# Designing a Nanobody Against Ribonuclease P Protein Component

The target is ribonuclease P protein component.

Target sequence: MTKLTFPRELRLLTPLDFNLVFQESIRAGSPFLTLVTRKNSLNHPRLGFAIAKKQVKRAHERNRIKRLAKEYFRHHQHQFPNIDFILMAKQPVIQLNNQQLVETLDKLCQQIIKKQKN

Starting nanobody, numbered sequentially along the chain: QVQLVESGGGMVQPGGSLRLSCAASGFTFSDDYMSWVRRAPGKGPEWVSYISYSSSIILYADSVKGRFTISRDNAKNTLYLQMNSLKPEDTALYYCARHDIDDGGPVYWGQGTQVTVSS

The two are predicted to dock like this:
């Protein structure tokens, strides 16, 4: 166990879980990032990543996206319903600075929360 | 129903300027990312510029940086593209695009406005 890693209970871990989210999802998208989400039967949210190398070629950029998203998720997890989130990225995301990336993510999360109440 | 109506195209000499407009209706314009996309004769779509709903994110293709300026007026539901120092390679059919709120991809709802740059 590393003390600096994303807590295990908040991770979307199995291929089955990813497949279920992709099969029947509520989505929020932008030119840079997309959240693919599905209600879960847990008492907490989970976060997973599907950041394709063909979209974001450099590993340090993929790691930046993951790091910023994990930090955001930890700080806002109490505001989320019991949803599994998969974060996907599109090539233009590399043009965003850290603040713009987090702003985009926050908007997508607000859209998901709004769609879930309906 | 959603409508996007592009206007402001025309013929202009190299080095000239044009201002394109895109009038939007049928959706909450102030909630959406918007972009300009162009299609030159015999070519596929080429992204030109993105603008976020608050204009806090503005991006340009390298081929137009310094010459084109994207802007929006959310009170008038209108997207703009100011095109300066026009070149023959800017000749294309220009579309404004609304980005889909579910997957973020561009959606083209109008017929576009033609820009022709020739001497």
């Amino acid at each position: 166990m590393t003390k600096l890693t994303f807590p295990r209970e908040l991770r979307l871990l199995t291929p089955l879980d990813f497949n279920l989210v992709f099969q029947e999802s509520i989505r929020a998208g932008s030119p840079f990032l997309t959240l693919v989400t599905r209600k879960n039967s847990l008492n907490h949210p989970r976060l997973g990543f599907a950041i394709a190398k063909k979209q974001v070629k450099r590993a340090h950029e993929r790691n930046r996206i993951k790091r910023l998203a994990k930090e955001y998720f930890r700080h806002h997890q109490h505001q989320f319903p019991n949803i599994d989130f998969i974060l996907m990225a599109k090539q233009p995301v590399i043009q965003l600075n850290n603040q713009q990336l987090v702003e985009t993510l926050d908007k997508l999360c607000q859209q998901i929360i709004k769609k879930q109440k309906n | 129903q959603v409508q996007l109506v592009e206007s402001g195209g025309g013929m202009v000499q190299p080095g000239g300027s044009l201002r394109l407009s895109c009038a939007a209706s049928g959706f909450t314009f102030s909630d959406d990312y918007m972009s300009w996309v162009r299609r030159a004769p015999g070519k596929g779509p080429e992204w030109v510029s993105y603008i976020s709903y608050s204009s806090s994110i503005i991006l340009y293709a390298d081929s137009v940086k310094g010459r084109f300026t994207i802007s929006r007026d959310n009170a008038k539901n209108t997207l703009y593209l100011q095109m300066n120092s026009l070149k023959p390679e800017d000749t294309a059919l220009y579309y404004c695009a609304r980005h889909d709120i579910d997957d973020g991809g561009p959606v083209y709802w109008g017929q576009g406005t033609q820009v022709t740059v020739s001497s």

Every structure and binding effect described here is a computed prediction, not a measurement.

## Variant 1

Problem: How does the nanobody mutation I57Q, in CDR2, compare with the starting design?

Solution: I57Q is predicted to weaken binding greatly, so the start remains the running best. I57 rests against target F32, L96 and Q100, whereas the variant cannot be placed reliably. Polar glutamine probably suits this largely hydrophobic patch poorly.

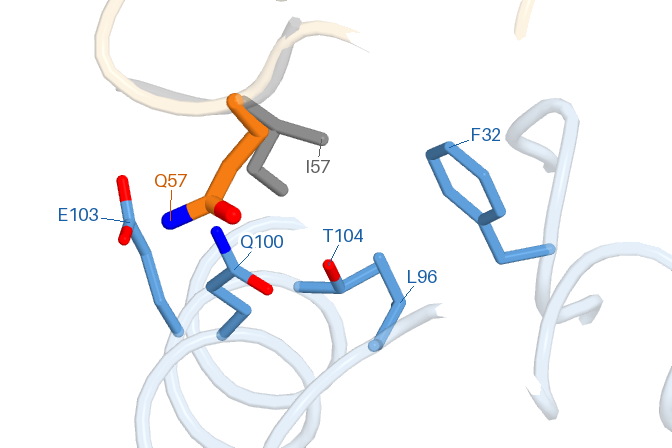
I57Q laid onto the earlier pose near target F32, L96 and Q100, with the old side chain gray, the new one orange and target residues blue. The close-ups each come from a single predicted structure, whose polar contacts are dashed; some don't hold up in repeat predictions, and the text doesn't count them.

## Variant 2

Problem: What happens with Y33W+H99W, which puts tryptophan into CDR1 and CDR3?

Solution: Y33W+H99W is predicted to bind more tightly and becomes the running best. Like their predecessors, W33 lies against target S30, P31 and F32, and W99 against P31. Larger rings may cover this loop better, though neither mutation can be credited alone.

Elsewhere, binder D31 gains a salt bridge to target K107, which binder I101 now also touches. Binder I57 trades target F32 and L96 for E103, and binder D103 loses its backbone hydrogen bond to target K90.

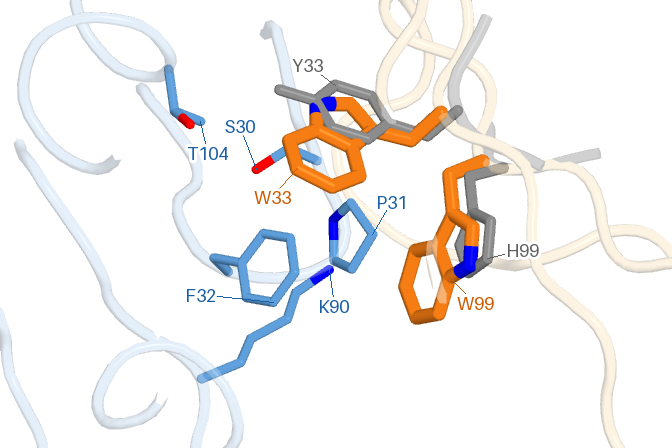
Y33W+H99W beside target S30, P31 and F32.

## Variant 3

Problem: What does shortening a CDR3 side chain with I101V do?

Solution: I101V is predicted to bind far more weakly and is dropped. I101 makes a backbone-to-backbone hydrogen bond with target G29 and nestles against K107, L108 and Q111. The variant has no dependable pose, which suggests that even one carbon matters to this fit.

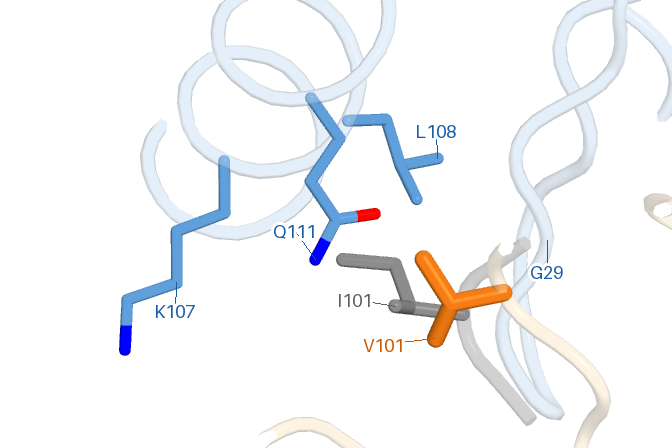
I101V with target G29, K107, L108 and Q111.

## Variant 4

Problem: How does a larger CDR2 ring, Y53W, affect binding?

Solution: Y53W is predicted to strengthen binding and joins the running best. Tyrosine touches target K107, while tryptophan also reaches E103 and T104. The broader ring probably covers more of this target helix.

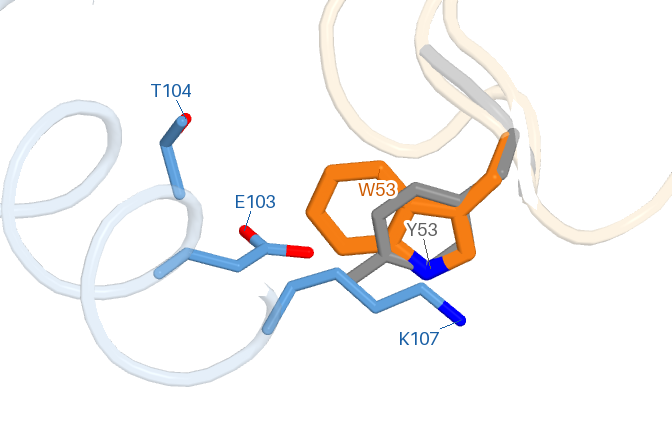
Y53W beside target E103, T104 and K107.

## Variant 5

Problem: What follows from D102Y+G104S in CDR3?

Solution: Much weaker binding is predicted for D102Y+G104S, and neither mutation is kept. Binder D102 forms a hydrogen bond with target Q111 and a salt bridge with K115, and the backbone of binder G104 bonds to target T34. The variant yields no trustworthy pose. Lost charge, lost glycine flexibility or both could be responsible.

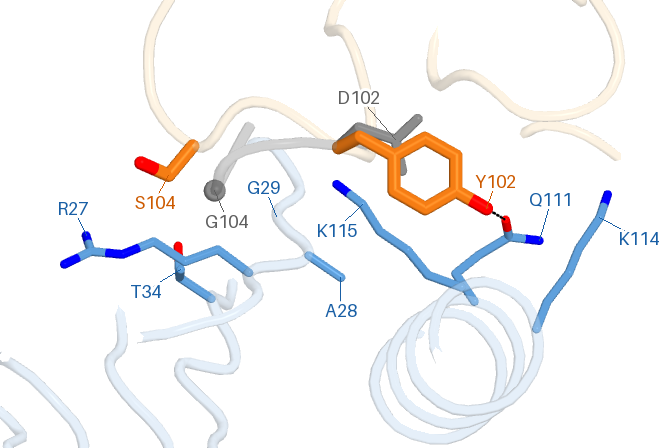
D102Y+G104S near target T34, Q111 and K115.

## Variant 6

Problem: How does an aromatic ring in CDR3, I101F, fare?

Solution: I101F is predicted to weaken binding sharply, so isoleucine stays. Its contacts with target G29, K107, L108 and Q111 give way to an uncertain placement. Phenylalanine is also hydrophobic, so this site seems to select for size and shape.

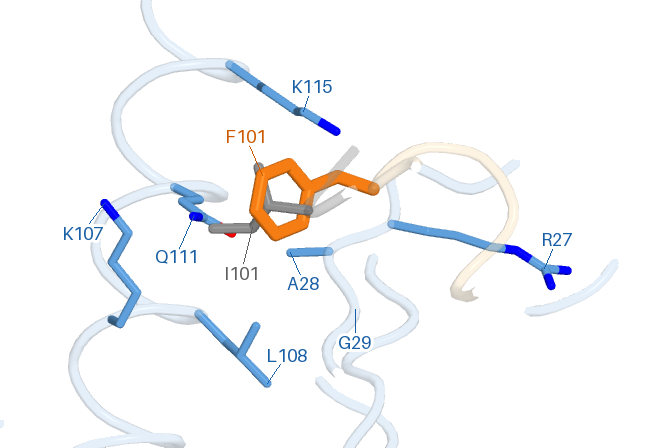
I101F among target G29, K107, L108 and Q111.

## Variant 7

Problem: What is the effect of replacing a CDR3 proline through P106R?

Solution: P106R is predicted to strengthen binding and is carried forward. Neither residue touches the target steadily, but neighboring binder G105 gains a backbone hydrogen bond to target K90. Removing proline's constraint may let the loop settle differently.

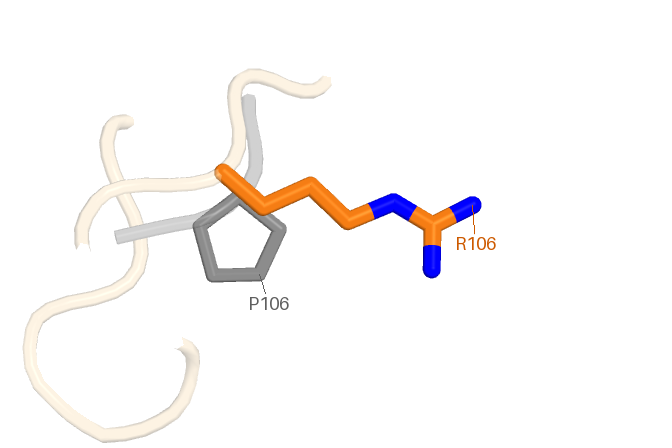
P106R, with no target residue close enough to be drawn.

## Variant 8

Problem: How do smaller rings in CDR2 and CDR3, W53Y+W99F, compare with the running best?

Solution: W53Y+W99F is predicted to bind much more weakly, and both tryptophans stay. Y53 keeps target K107 but loses E103, while F99 still meets target P31. Variant 4 suggests that reverting to tyrosine contributes, but the share of W99F is unknown.

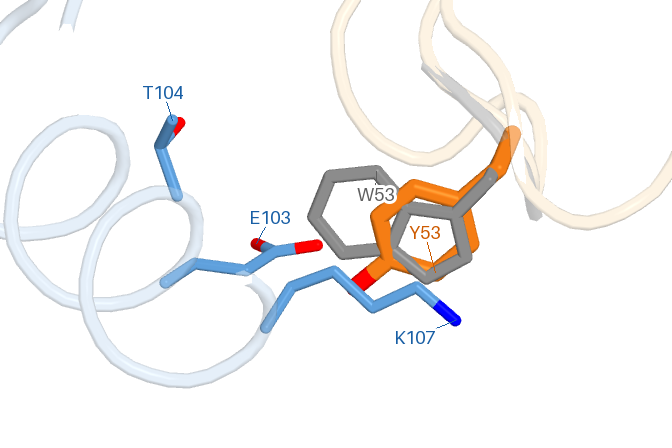
W53Y beside target E103, T104 and K107.

## Variant 9

Problem: What comes of moving a side-chain branch in CDR2 with I57L?

Solution: I57L is predicted to weaken binding greatly and is set aside. Isoleucine touches target Q100 and E103, whereas leucine touches L96 and Q100. Binder W33 also gains contact with target T104. These modest shifts do not explain so large a loss.

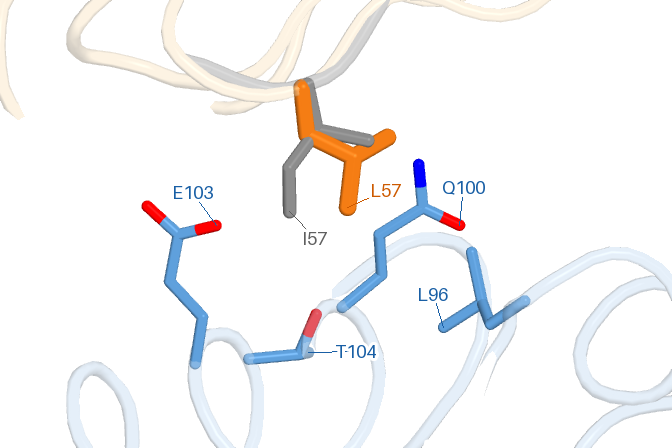
I57L with target L96, Q100 and E103.

## Variant 10

Problem: What does a positive charge in CDR3, I101R, do?

Solution: Far weaker binding is predicted for I101R, which is discarded. Arginine keeps the backbone bond to target G29 and contact with Q111, but loses K107 and L108. Also gone are binder D31's salt bridge to target K107, binder W53's contact with target E103 and binder D102's backbone bond to target K115. As with valine and phenylalanine, a poor fit is plausible, perhaps worsened here by nearby target lysines.

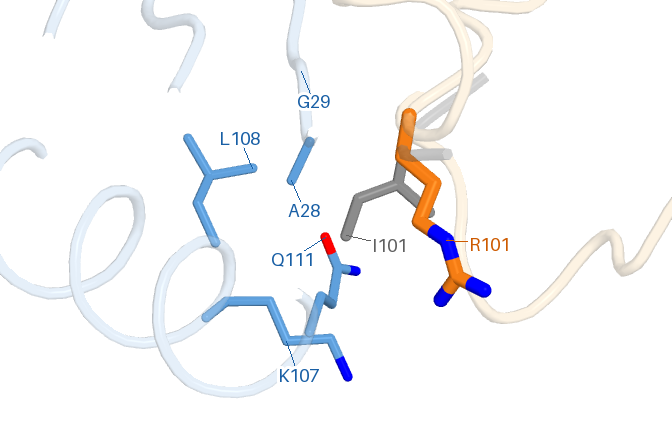
I101R near target G29, K107, L108 and Q111.

## Variant 11

Problem: How does S56K in CDR2 change binding?

Solution: S56K is predicted to leave binding about the same, and serine is retained. Serine's hydrogen bond to target E103 disappears, and lysine finds no lasting partner despite its complementary charge. That bond therefore appears dispensable.

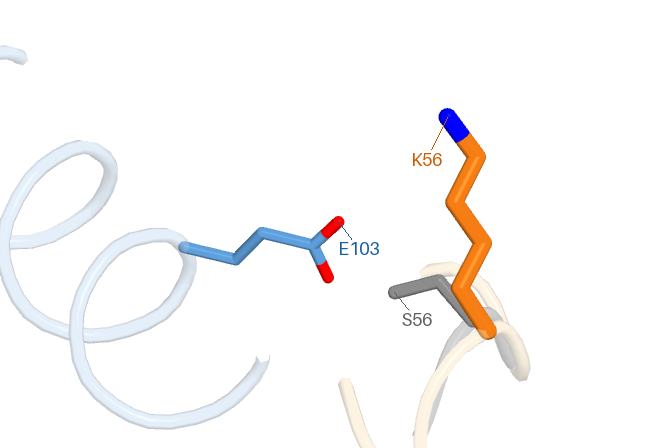
S56K near target E103.

## Variant 12

Problem: What happens when Y50M swaps a CDR2 ring for a flexible chain?

Solution: Y50M is predicted to bind more weakly, so tyrosine stays. Both residues lie against target P31 and F32. Elsewhere, binder D102 gains packing against target Q111, and binder I57 loses target E103. A flat ring may match the target's proline and phenylalanine better than methionine does.

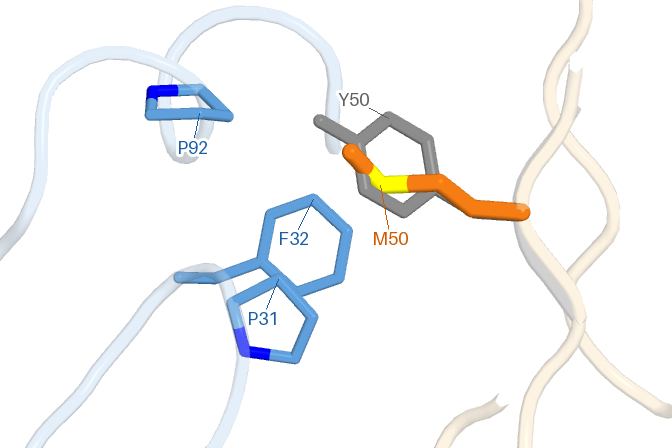
Y50M beside target P31, F32 and P92.

## Variant 13

Problem: How does Y50L+G105W, spanning CDR2 and CDR3, fare?

Solution: Y50L+G105W is predicted to weaken binding severely and is dropped. In the running best, Y50 touches target P31 and F32, and the binder's G105 backbone bonds to target K90. The variant has no reliable pose. Removing the ring or crowding the glycine site could each be costly.

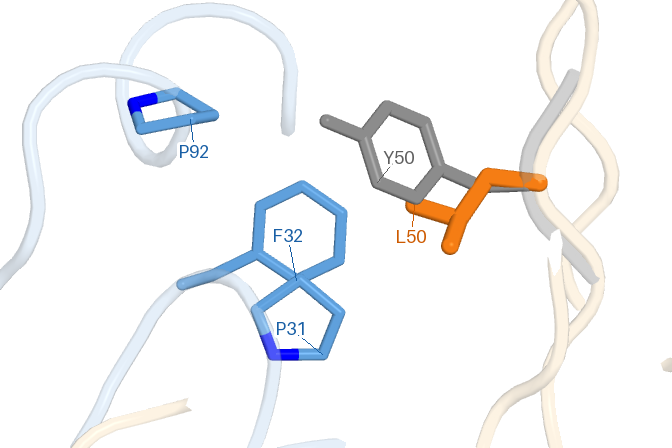
Y50L laid onto the earlier pose near target P31, F32 and P92.

## Variant 14

Problem: What results from W53Y+W99E, pairing a smaller CDR2 ring with a CDR3 acid?

Solution: W53Y+W99E is predicted to bind far more weakly, leaving the running best unchanged. E99 keeps contact with target P31 and adds a salt bridge to K90, while binder Y53 again loses target E103. The new charge pair apparently cannot make up for removing both tryptophans.

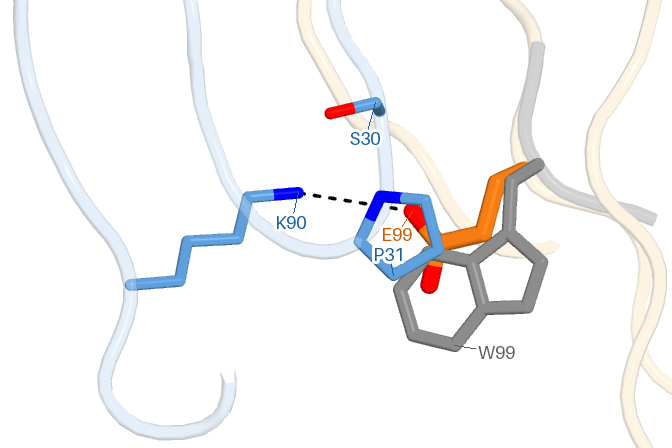
W99E with target S30, P31 and K90.

## Variant 15

Problem: What does introducing arginine into CDR2 with Y50R do?

Solution: Y50R is predicted to weaken binding greatly and is not kept. Tyrosine's contacts with target P31 and F32 give way to an unresolved pose. Like methionine, arginine lacks an aromatic ring, and its charge may be a further burden on this nonpolar patch.

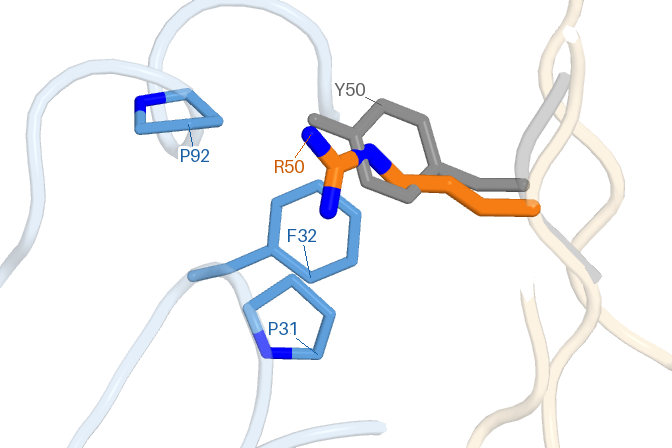
Y50R near target P31, F32 and P92.

## Variant 16

Problem: How does enlarging a CDR2 side chain with S56Y affect binding?

Solution: Much weaker binding is predicted for S56Y, so serine remains. Tyrosine leans on target E103 instead of hydrogen-bonding to it, and bonds to target Q99. The contacts do not explain the loss, though a rigid ring may be harder to accommodate than flexible lysine.

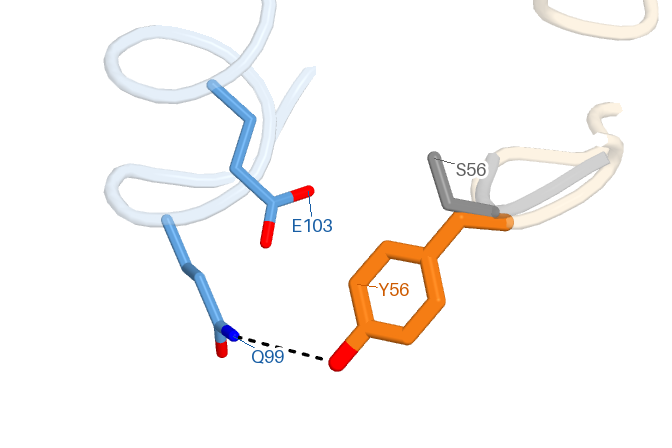
S56Y beside target Q99 and E103.

## Variant 17

Problem: What is the outcome of W33Q+D102W in CDR1 and CDR3?

Solution: W33Q+D102W is predicted to bind far more weakly and is discarded. Q33 keeps target S30 and bonds to the G29 backbone, but loses P31 and F32. Binder W102 spreads over target I26, A28, Q111, I112 and K115, giving up aspartate's hydrogen bonds and salt bridge. Among other shifts, binder G104 loses its bond to target T34. The new contacts seem not to repay the losses, though neither mutation is tested alone.

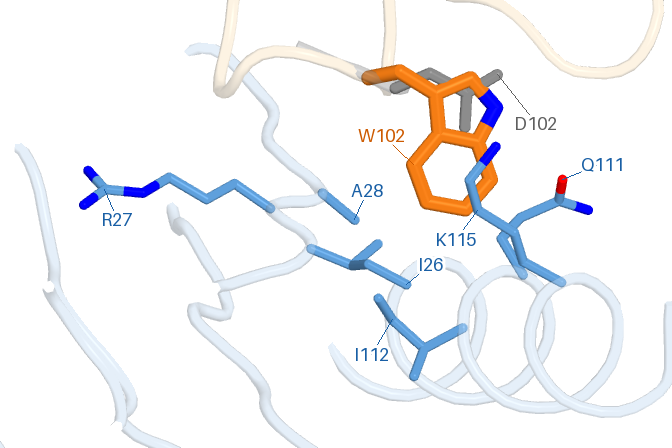
D102W among target I26, A28, Q111, I112 and K115.

## Variant 18

Problem: How does an aliphatic side chain in CDR2, W53L, compare?

Solution: W53L is predicted to weaken binding, and tryptophan stays. Leucine keeps target K107 but loses E103. Binder D31 also loses its salt bridge to target K107, while binder Y50 gains target P92. Like tyrosine, leucine probably spans too little of the helix.

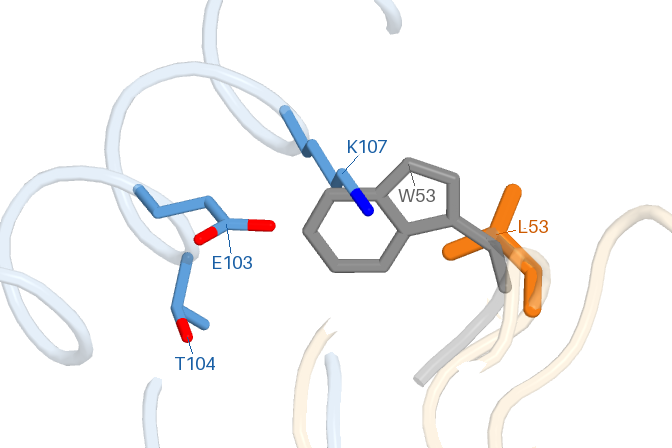
W53L beside target E103, T104 and K107.

## What this target wants from a binder

The overall best design carries Y33W+Y53W+H99W+P106R and is predicted to bind far more tightly than the start, with a confidently modelled interface.

Final sequence: QVQLVESGGGMVQPGGSLRLSCAASGFTFSDDWMSWVRRAPGKGPEWVSYISWSSSIILYADSVKGRFTISRDNAKNTLYLQMNSLKPEDTALYYCARWDIDDGGRVYWGQGTQVTVSS

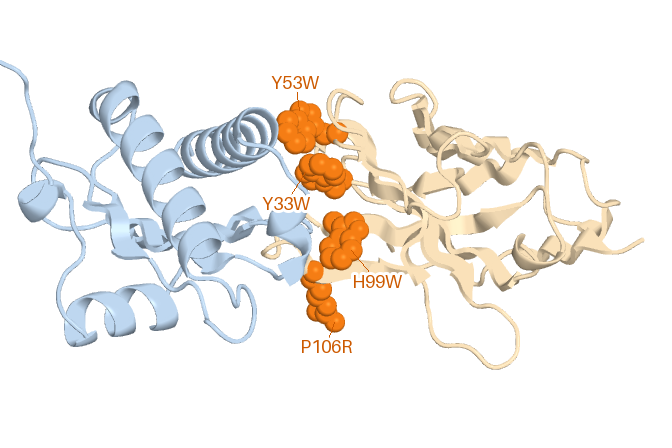
The final complex, with the target pale blue, the binder pale orange and side chains that differ from the start as orange spheres.

The predictions favor broad aromatic rings: binder W33, Y50 and W99 around the target's S30–F32 loop, and binder W53 across the target helix at E103 and K107. They favor isoleucine at binder positions 57 and 101, where even close relatives fare poorly.

Around this core, acidic binder D31 and D102 pair with target K107 and K115, and the backbones of binder I101, G104 and G105 bond to target G29, T34 and K90. Arginine is preferred to proline at binder position 106, probably indirectly, and position 56 accepts serine or lysine.

On the binder, the predictions disfavor arginine at 50 or 101, tyrosine at 56, and smaller side chains at 53. They also caution against trading established rings and polar bonds for new contacts, since an added salt bridge or wider packing can accompany much weaker predicted binding.